Researcher: Which surface of the target does this binder cover? The target is a PARP-type domain-containing protein from Aspergillus, and the binder is a 67-residue minibinder.

Target sequence: MPSYRLEQASTGRAGCQNKECKDEKVKIAKGELRLGTWVDTERIQAFFWRHWGCVTPRIIASLNENLGDDDEKDYEQLDGFEDLTPENQEKVKKALEQGHVDDKEWKGDIEMNRPGKNGFRKRGSKKKTAAAEVCLTITTM

Starting binder: SIEDMSFNEIIRALRRLRAGVSPKFIRELREWGEHLDDDEREAFMKALKKLIRELREEERRARRRNQ

Co-folded model of the target and the binder:
Amino acid sequence: MPSYRLEQASTGRAGCQNKECKDEKVKIAKGELRLGTWVDTERIQAFFWRHWGCVTPRIIASLNENLGDDDEKDYEQLDGFEDLTPENQEKVKKALEQGHVDDKEWKGDIEMNRPGKNGFRKRGSKKKTAAAEVCLTITTM
Amino acid sequence: SIEDMSFNEIIRALRRLRAGVSPKFIRELREWGEHLDDDEREAFMKALKKLIRELREEERRARRRNQ
């Protein structure tokens, strides 16, 4: 049921719904490619925005489902796609074809930026601090 | 408190606000809960909590008018 919208951000004031961005209060910069999830219910209609680099492979799969399974996708059916710069249009097309955003744009662990994955960090890893050299990862248990 | 509510607690609270909530809306909430990712769901829950506050305030005003 989710509908999506693509745009270059008109201001730098919108927050990102990614948990790490939200916790650090990181905003989406003016002009930056962003994806909005449109929630439409009887009482609530709202966009929930995130940086393009915070768009997970699960969301890319959801966008592809909205376009259908045919060999020839009509990218202009994506709300806001036709208003993007040619550069951003190519970023979106590439992501939809490969099933994930480009690794250089992705903000999470590379291993999680592949079709079928959901989330940003590999399970059991929280490499937020320099104390990551603890003996935890040496054991396979 | 409202801020600590789980998704199921939000649904229960909305059901108790009979004048403002339809069975259709409750079905929509459950469907959206299944389709949104965790981050989107958290944002949606924040909007629902705001709605609960507004509806409870309206009920308080209605009771005062009927005194």

Modeller: It covers strand residues T37, V39, F48 and R50, the loop from T41 to I44, the N-terminal M1 and P2, and a patch around N18 and K22, mostly using its second and third helices. Every structure and binding outcome here is a prediction, not a measurement.

Researcher: Call the best design so far the parent. What is the expected outcome of D39->L with F44->S, relative to it?

Modeller: Binding is likely much impaired. Both sit in helix 3, where D39 touches target N18 and F44 lies against target V39, T41, I44 and F48. The variant has no reliable pose. Serine would leave that largely hydrophobic patch uncovered, but either substitution could be responsible. The starting design stays.

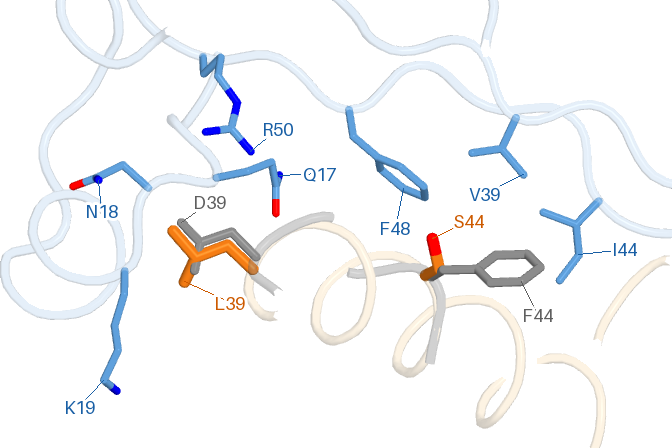
D39->L and F44->S on the parent's pose near target N18, V39, I44 and F48, with old side chains gray, new ones orange and target residues blue. Throughout, dashed lines are the polar contacts of just the one model drawn; a bond that most other predictions lack is treated as absent in the text.

Researcher: Tell me if F25->Y with E34->K compromises binding.

Modeller: No, predicted binding is about the same. In helix 2, Y25 keeps the ring's contacts with target T41, E42 and R43 and adds a hydrogen bond to T41. K34 makes a backbone hydrogen bond with target R58, which E34 only grazes. Other bonds form, but binder S22 and E28 lose theirs to target E42, so the changes may cancel. Neither substitution is kept.

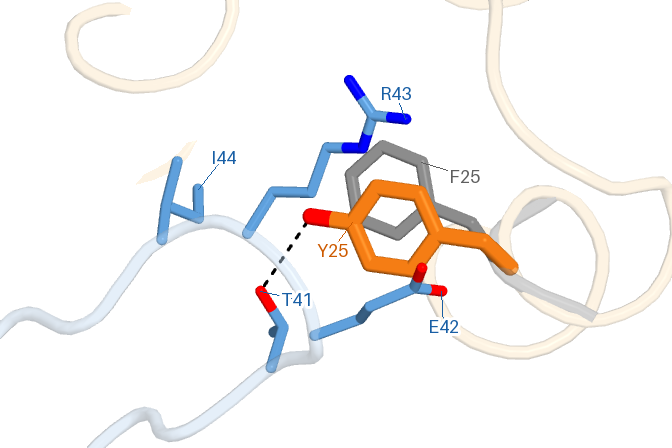
F25->Y beside target T41, E42 and R43, with the parent laid onto the new pose.

Researcher: Good or bad for binding: F25->A with F44->W?

Modeller: Very bad, by prediction, and no convincing complex emerges. Alanine removes the ring lying along target T41 to R43, while tryptophan may crowd target V39, I44 and F48. This step cannot separate the two, and both are dropped.

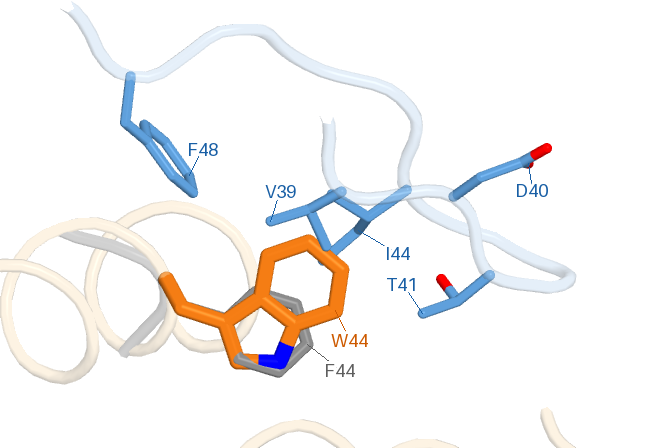
F44->W on the parent's pose, among target V39, T41, I44 and F48.

Researcher: Would swapping the parent for the variant with F25->L and E34->K improve our hit?

Modeller: No, it is predicted to be a lateral change, so the parent stays. L25 still meets target E42 and R43 but not T41, and K34 repeats its backbone bond with target R58. Binder H35 and D37 gain contacts while F44 loses some. Position 25 apparently needs no aromatic ring, at least alongside K34.

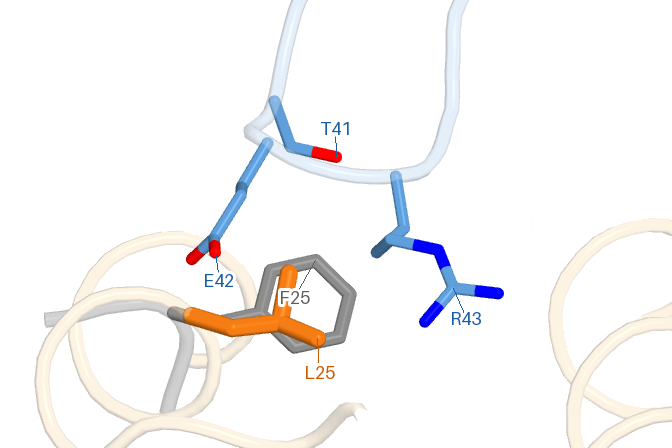
F25->L beside target T41, E42 and R43, with the parent laid onto the new pose.

Researcher: Tell me what W32->T does to affinity for the target.

Modeller: It raises predicted affinity greatly. In helix 2, W32 spreads over target M1, P2, V39, D40 and T41, whereas T32 touches only V39. Nearby, binder E31 now reaches target M1, E34 makes a backbone hydrogen bond with target R58, and H35 bonds to target E65, although F44 and L48 lose some packing. The bulky indole may have kept this end of the helix from settling. This variant becomes the parent.

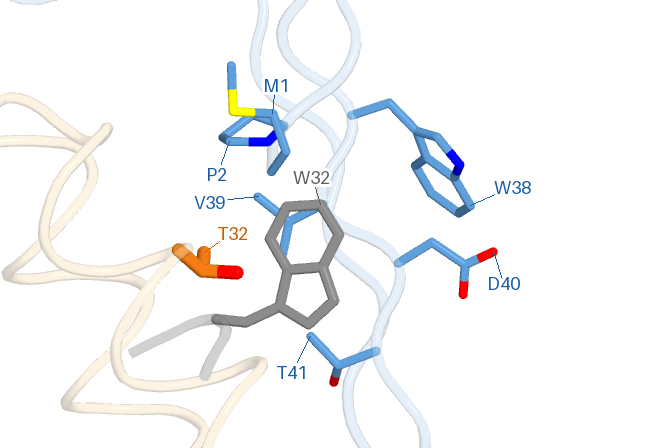
W32->T with target M1, P2, V39, D40 and T41.

Researcher: What should we expect from E31->W with E40->H?

Modeller: Probably much weaker binding, with no dependable pose. In the parent, E31 touches target M1, while E40 in helix 3 hydrogen-bonds to target T37, lies against F48 and I59, and forms a salt bridge with R50. Either new ring might fit badly. Neither is kept.

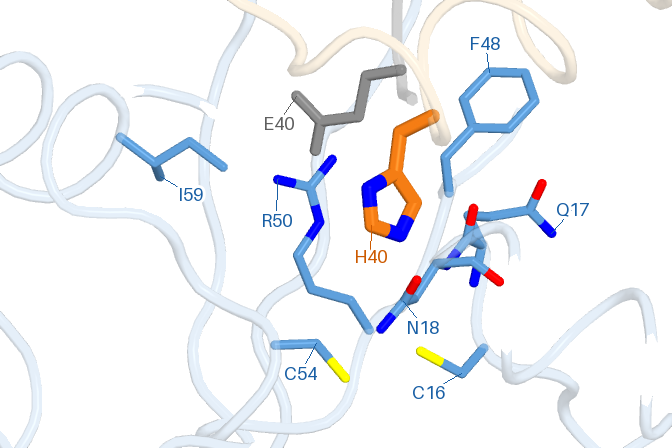
E40->H near target Q17, F48, R50 and I59.

Researcher: Does E40->Y alone compromise binding?

Modeller: Yes, severely in the prediction, so the parent stands. Tyrosine gives up the charge that pairs with target R50, and the binder cannot be placed with confidence. Considering histidine too, I suspect the space beside target T37 and F48 takes rings poorly.

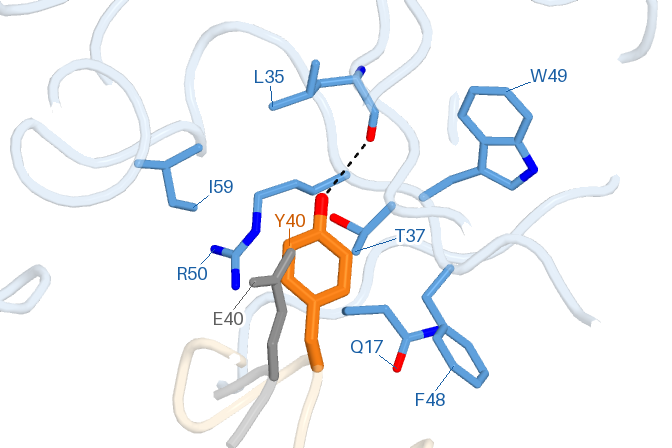
E40->Y near target T37, F48, R50 and I59.

Researcher: Is L36->I good or bad for binding?

Modeller: It is predicted to be very bad, and is dropped. L36, in the loop between helices 2 and 3, only brushes target P2, T37, V39 and R58, and the variant has no trustworthy pose. Such light contacts don't explain the loss. Branching closer to the backbone might disturb the turn.

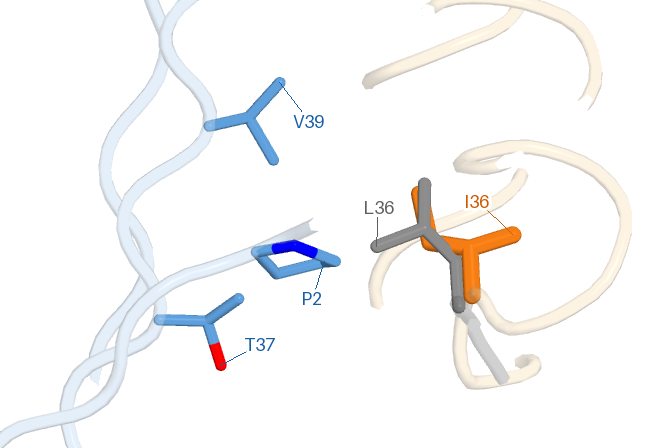
L36->I on the parent's pose, near target P2, T37 and V39.

Researcher: Would T32->L with L51->W be an improvement on the parent?

Modeller: No, a predicted setback. L32 adds target P2 to the V39 contact, and W51 in helix 3 meets target R43 and I44 just as leucine does. However, binder E40 loses its salt bridge to target R50, and A47 leaves target I44. Extra bulk at either site may shift helix 3. The parent is unchanged.

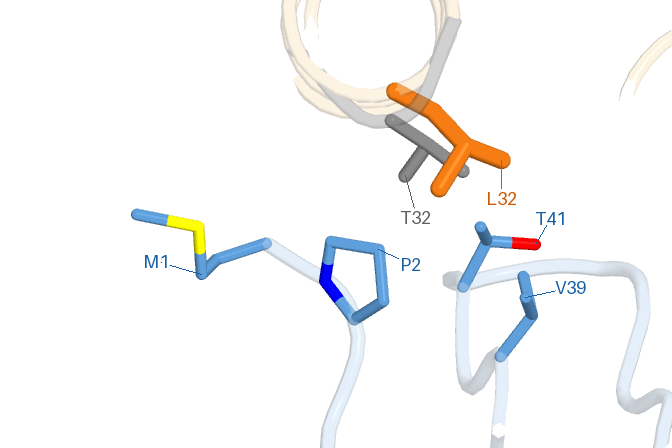
T32->L with target M1, P2, V39 and T41.

Researcher: What does D39->T with A43->L do to affinity?

Modeller: It lowers predicted affinity, so neither is kept. The parent's D39 rests against target N18 and K19 and hydrogen-bonds to the K19 backbone, while T39 only skims Q17, N18 and R50. In the same helix, L43 touches target F48 as alanine does. Losing the aspartate's contacts is a plausible cause, though leucine may contribute.

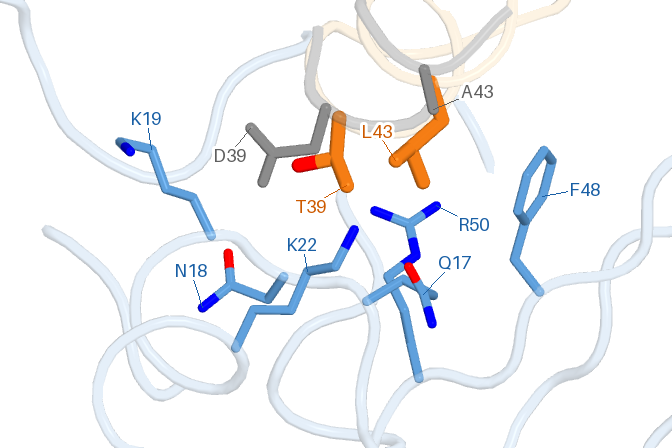
D39->T and A43->L near target N18, K19 and F48.

Researcher: Give me the expected outcome of L51->G.

Modeller: Binding is likely far poorer, and no pose is reliable. Glycine removes the side chain that covers target R43 and I44, and its flexibility could also loosen helix 3. L51 stays.

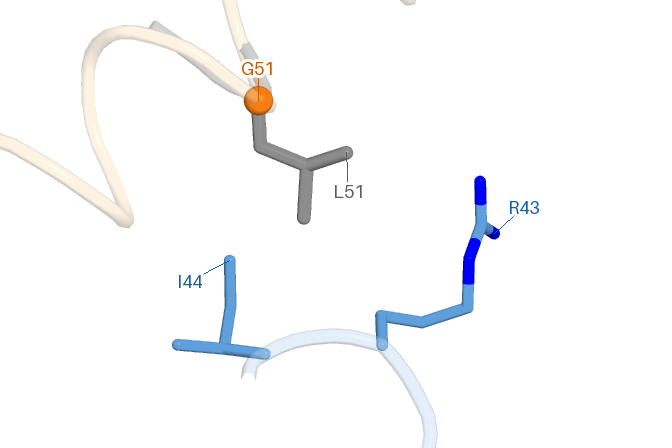
L51->G on the parent's pose, beside target R43 and I44.

Researcher: Tell me whether D38->S compromises binding.

Modeller: Yes, modelled binding weakens. D38, at the start of helix 3, lies against target N118, and their backbones share a hydrogen bond. S38 holds no lasting contact, and binder E34, H35 and D37 lose hydrogen bonds, despite new packing by L36 and D39. Serine could make the same backbone bond, so the effect may come through local geometry. D38 stays.

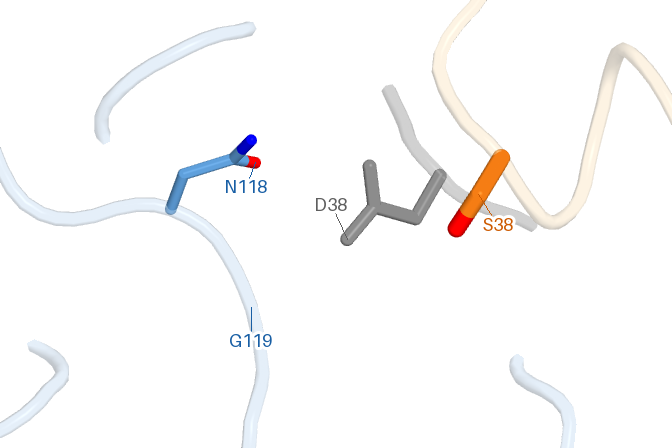
D38->S beside target N118 and G119.

Researcher: Good or bad: H35->F with E40->I?

Modeller: Good for predicted binding, and this variant becomes the parent. At the end of helix 2, F35 keeps histidine's contacts with target M1 and P2, trading S62 and the E65 hydrogen bond for Y4. I40 gives up glutamate's hydrogen bond and salt bridge and nestles among target Q17, T37, F48 and R50. Binder T32 and L36 reach target P2, and F44 regains target F48, while E31, E34 and D37 lose contacts. Nonpolar packing seems to outweigh the lost bonds, but this step alone credits neither substitution.

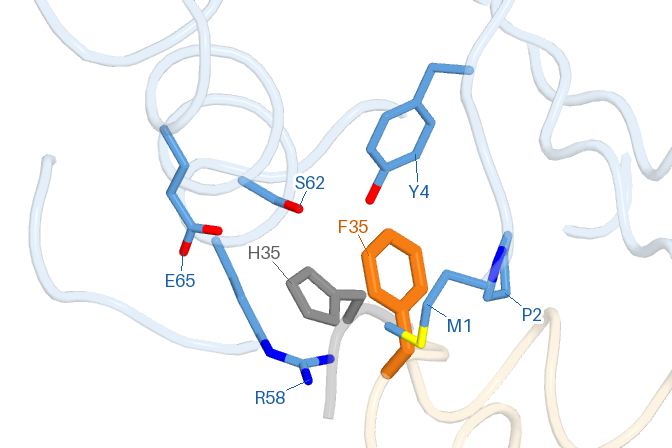
H35->F with target M1, P2, Y4, S62 and E65.

Researcher: Would moving to the S22->H variant improve our hit?

Modeller: No, it is a large predicted setback, without a credible pose. S22, in the loop before helix 2, hydrogen-bonds to target E42. Histidine may be too large to make that bond from the same place. Serine stays.

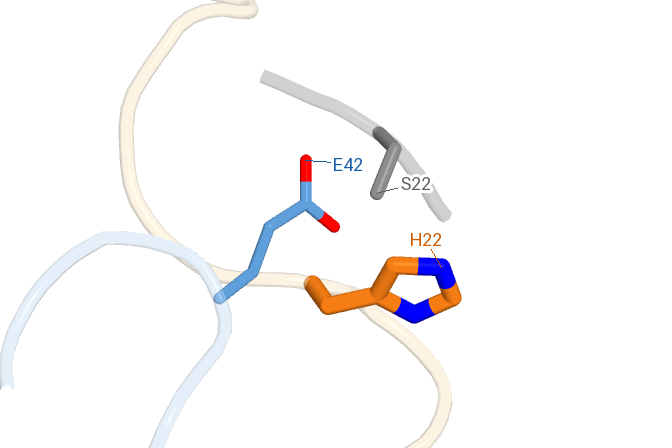
S22->H on the parent's pose, beside target E42.

Researcher: What does I40->E do to affinity?

Modeller: It sharply lowers computed affinity. Glutamate restores the hydrogen bond to target T37 and the salt bridge with R50, yet binder T32 loses target P2, F35 loses target Y4, and F44 loses target F48. This isolates position 40: with F35 present, isoleucine is much preferred, and it stays. Burying a carboxylate may cost more than its polar bonds repay.

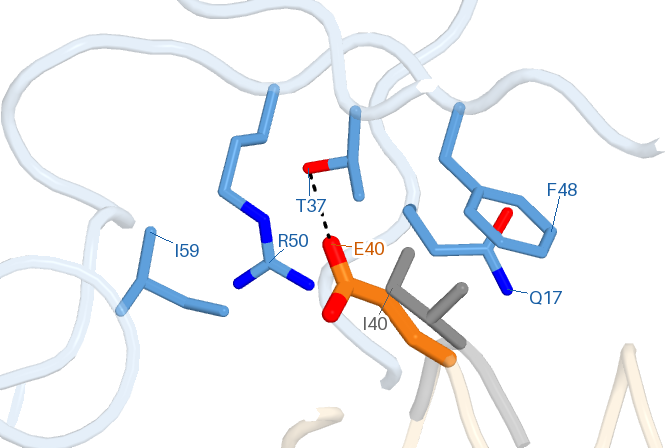
I40->E among target Q17, T37, F48 and R50.

Researcher: How is D37->M expected to compare with the parent?

Modeller: Binding is likely impaired. D37, in the loop before helix 3, forms a salt bridge with target R50, whereas methionine lies against target R58 and I59. That packing apparently cannot replace the charge pair, perhaps because I40 offers R50 no charge. D37 stays.

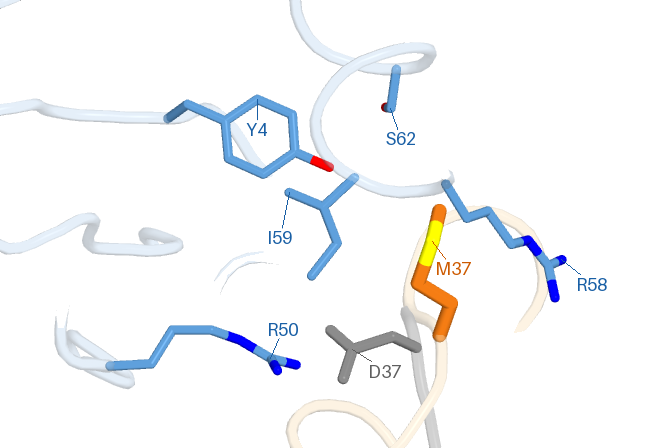
D37->M near target R50, R58 and I59.

Researcher: Does D39->L by itself compromise binding?

Modeller: Yes, predicted binding falls steeply, and the parent stands. Aspartate's contacts with target N18 and K19, including the backbone hydrogen bond, give way to leucine's with target T56 and F120. Binder F35 also loses target M1. As with threonine, the inference is that a short polar anchor has gone.

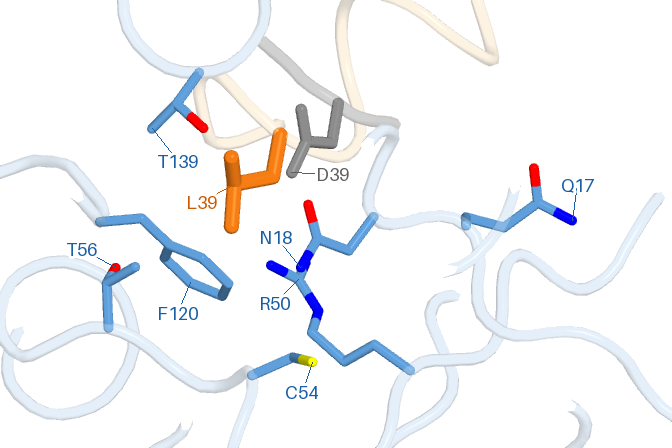
D39->L near target N18, T56 and F120.

Researcher: Which design is best overall?

Modeller: The one carrying W32->T, H35->F and E40->I. It is predicted to bind far better than the start, with a confidently modelled interface.

Final binder: SIEDMSFNEIIRALRRLRAGVSPKFIRELRETGEFLDDDIREAFMKALKKLIRELREEERRARRRNQ

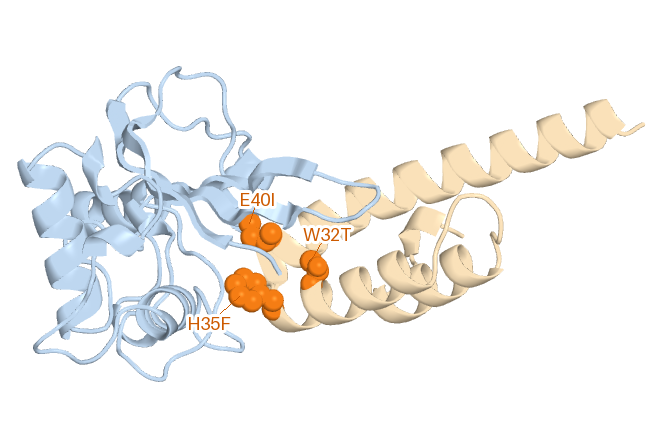
The final complex, with the target pale blue, the binder pale orange, and the side chains from W32->T, H35->F and E40->I as orange spheres.

Researcher: So what does this target want from a binder?

Modeller: The predictions favor compact side chains over the target's strands: threonine rather than tryptophan at binder position 32, against target V39, and isoleucine at 40, against target T37 and F48. Binder F35 covers the target's N-terminus and F44 covers V39, I44 and F48, though neither is changed alone. Along the target's loop, they favor leucine over glycine at binder position 51, while 25 accepts phenylalanine or, alongside K34, tyrosine or leucine.

Around that core they favor short polar residues: S22 for target E42, D37 for target R50, D39 for the target's K19 backbone, and D38 at the start of helix 3. They argue against rings at 40, histidine at 22, isoleucine in place of L36, enlarging 32 and 51 together, and trading D37 or D39 for a hydrophobic side chain.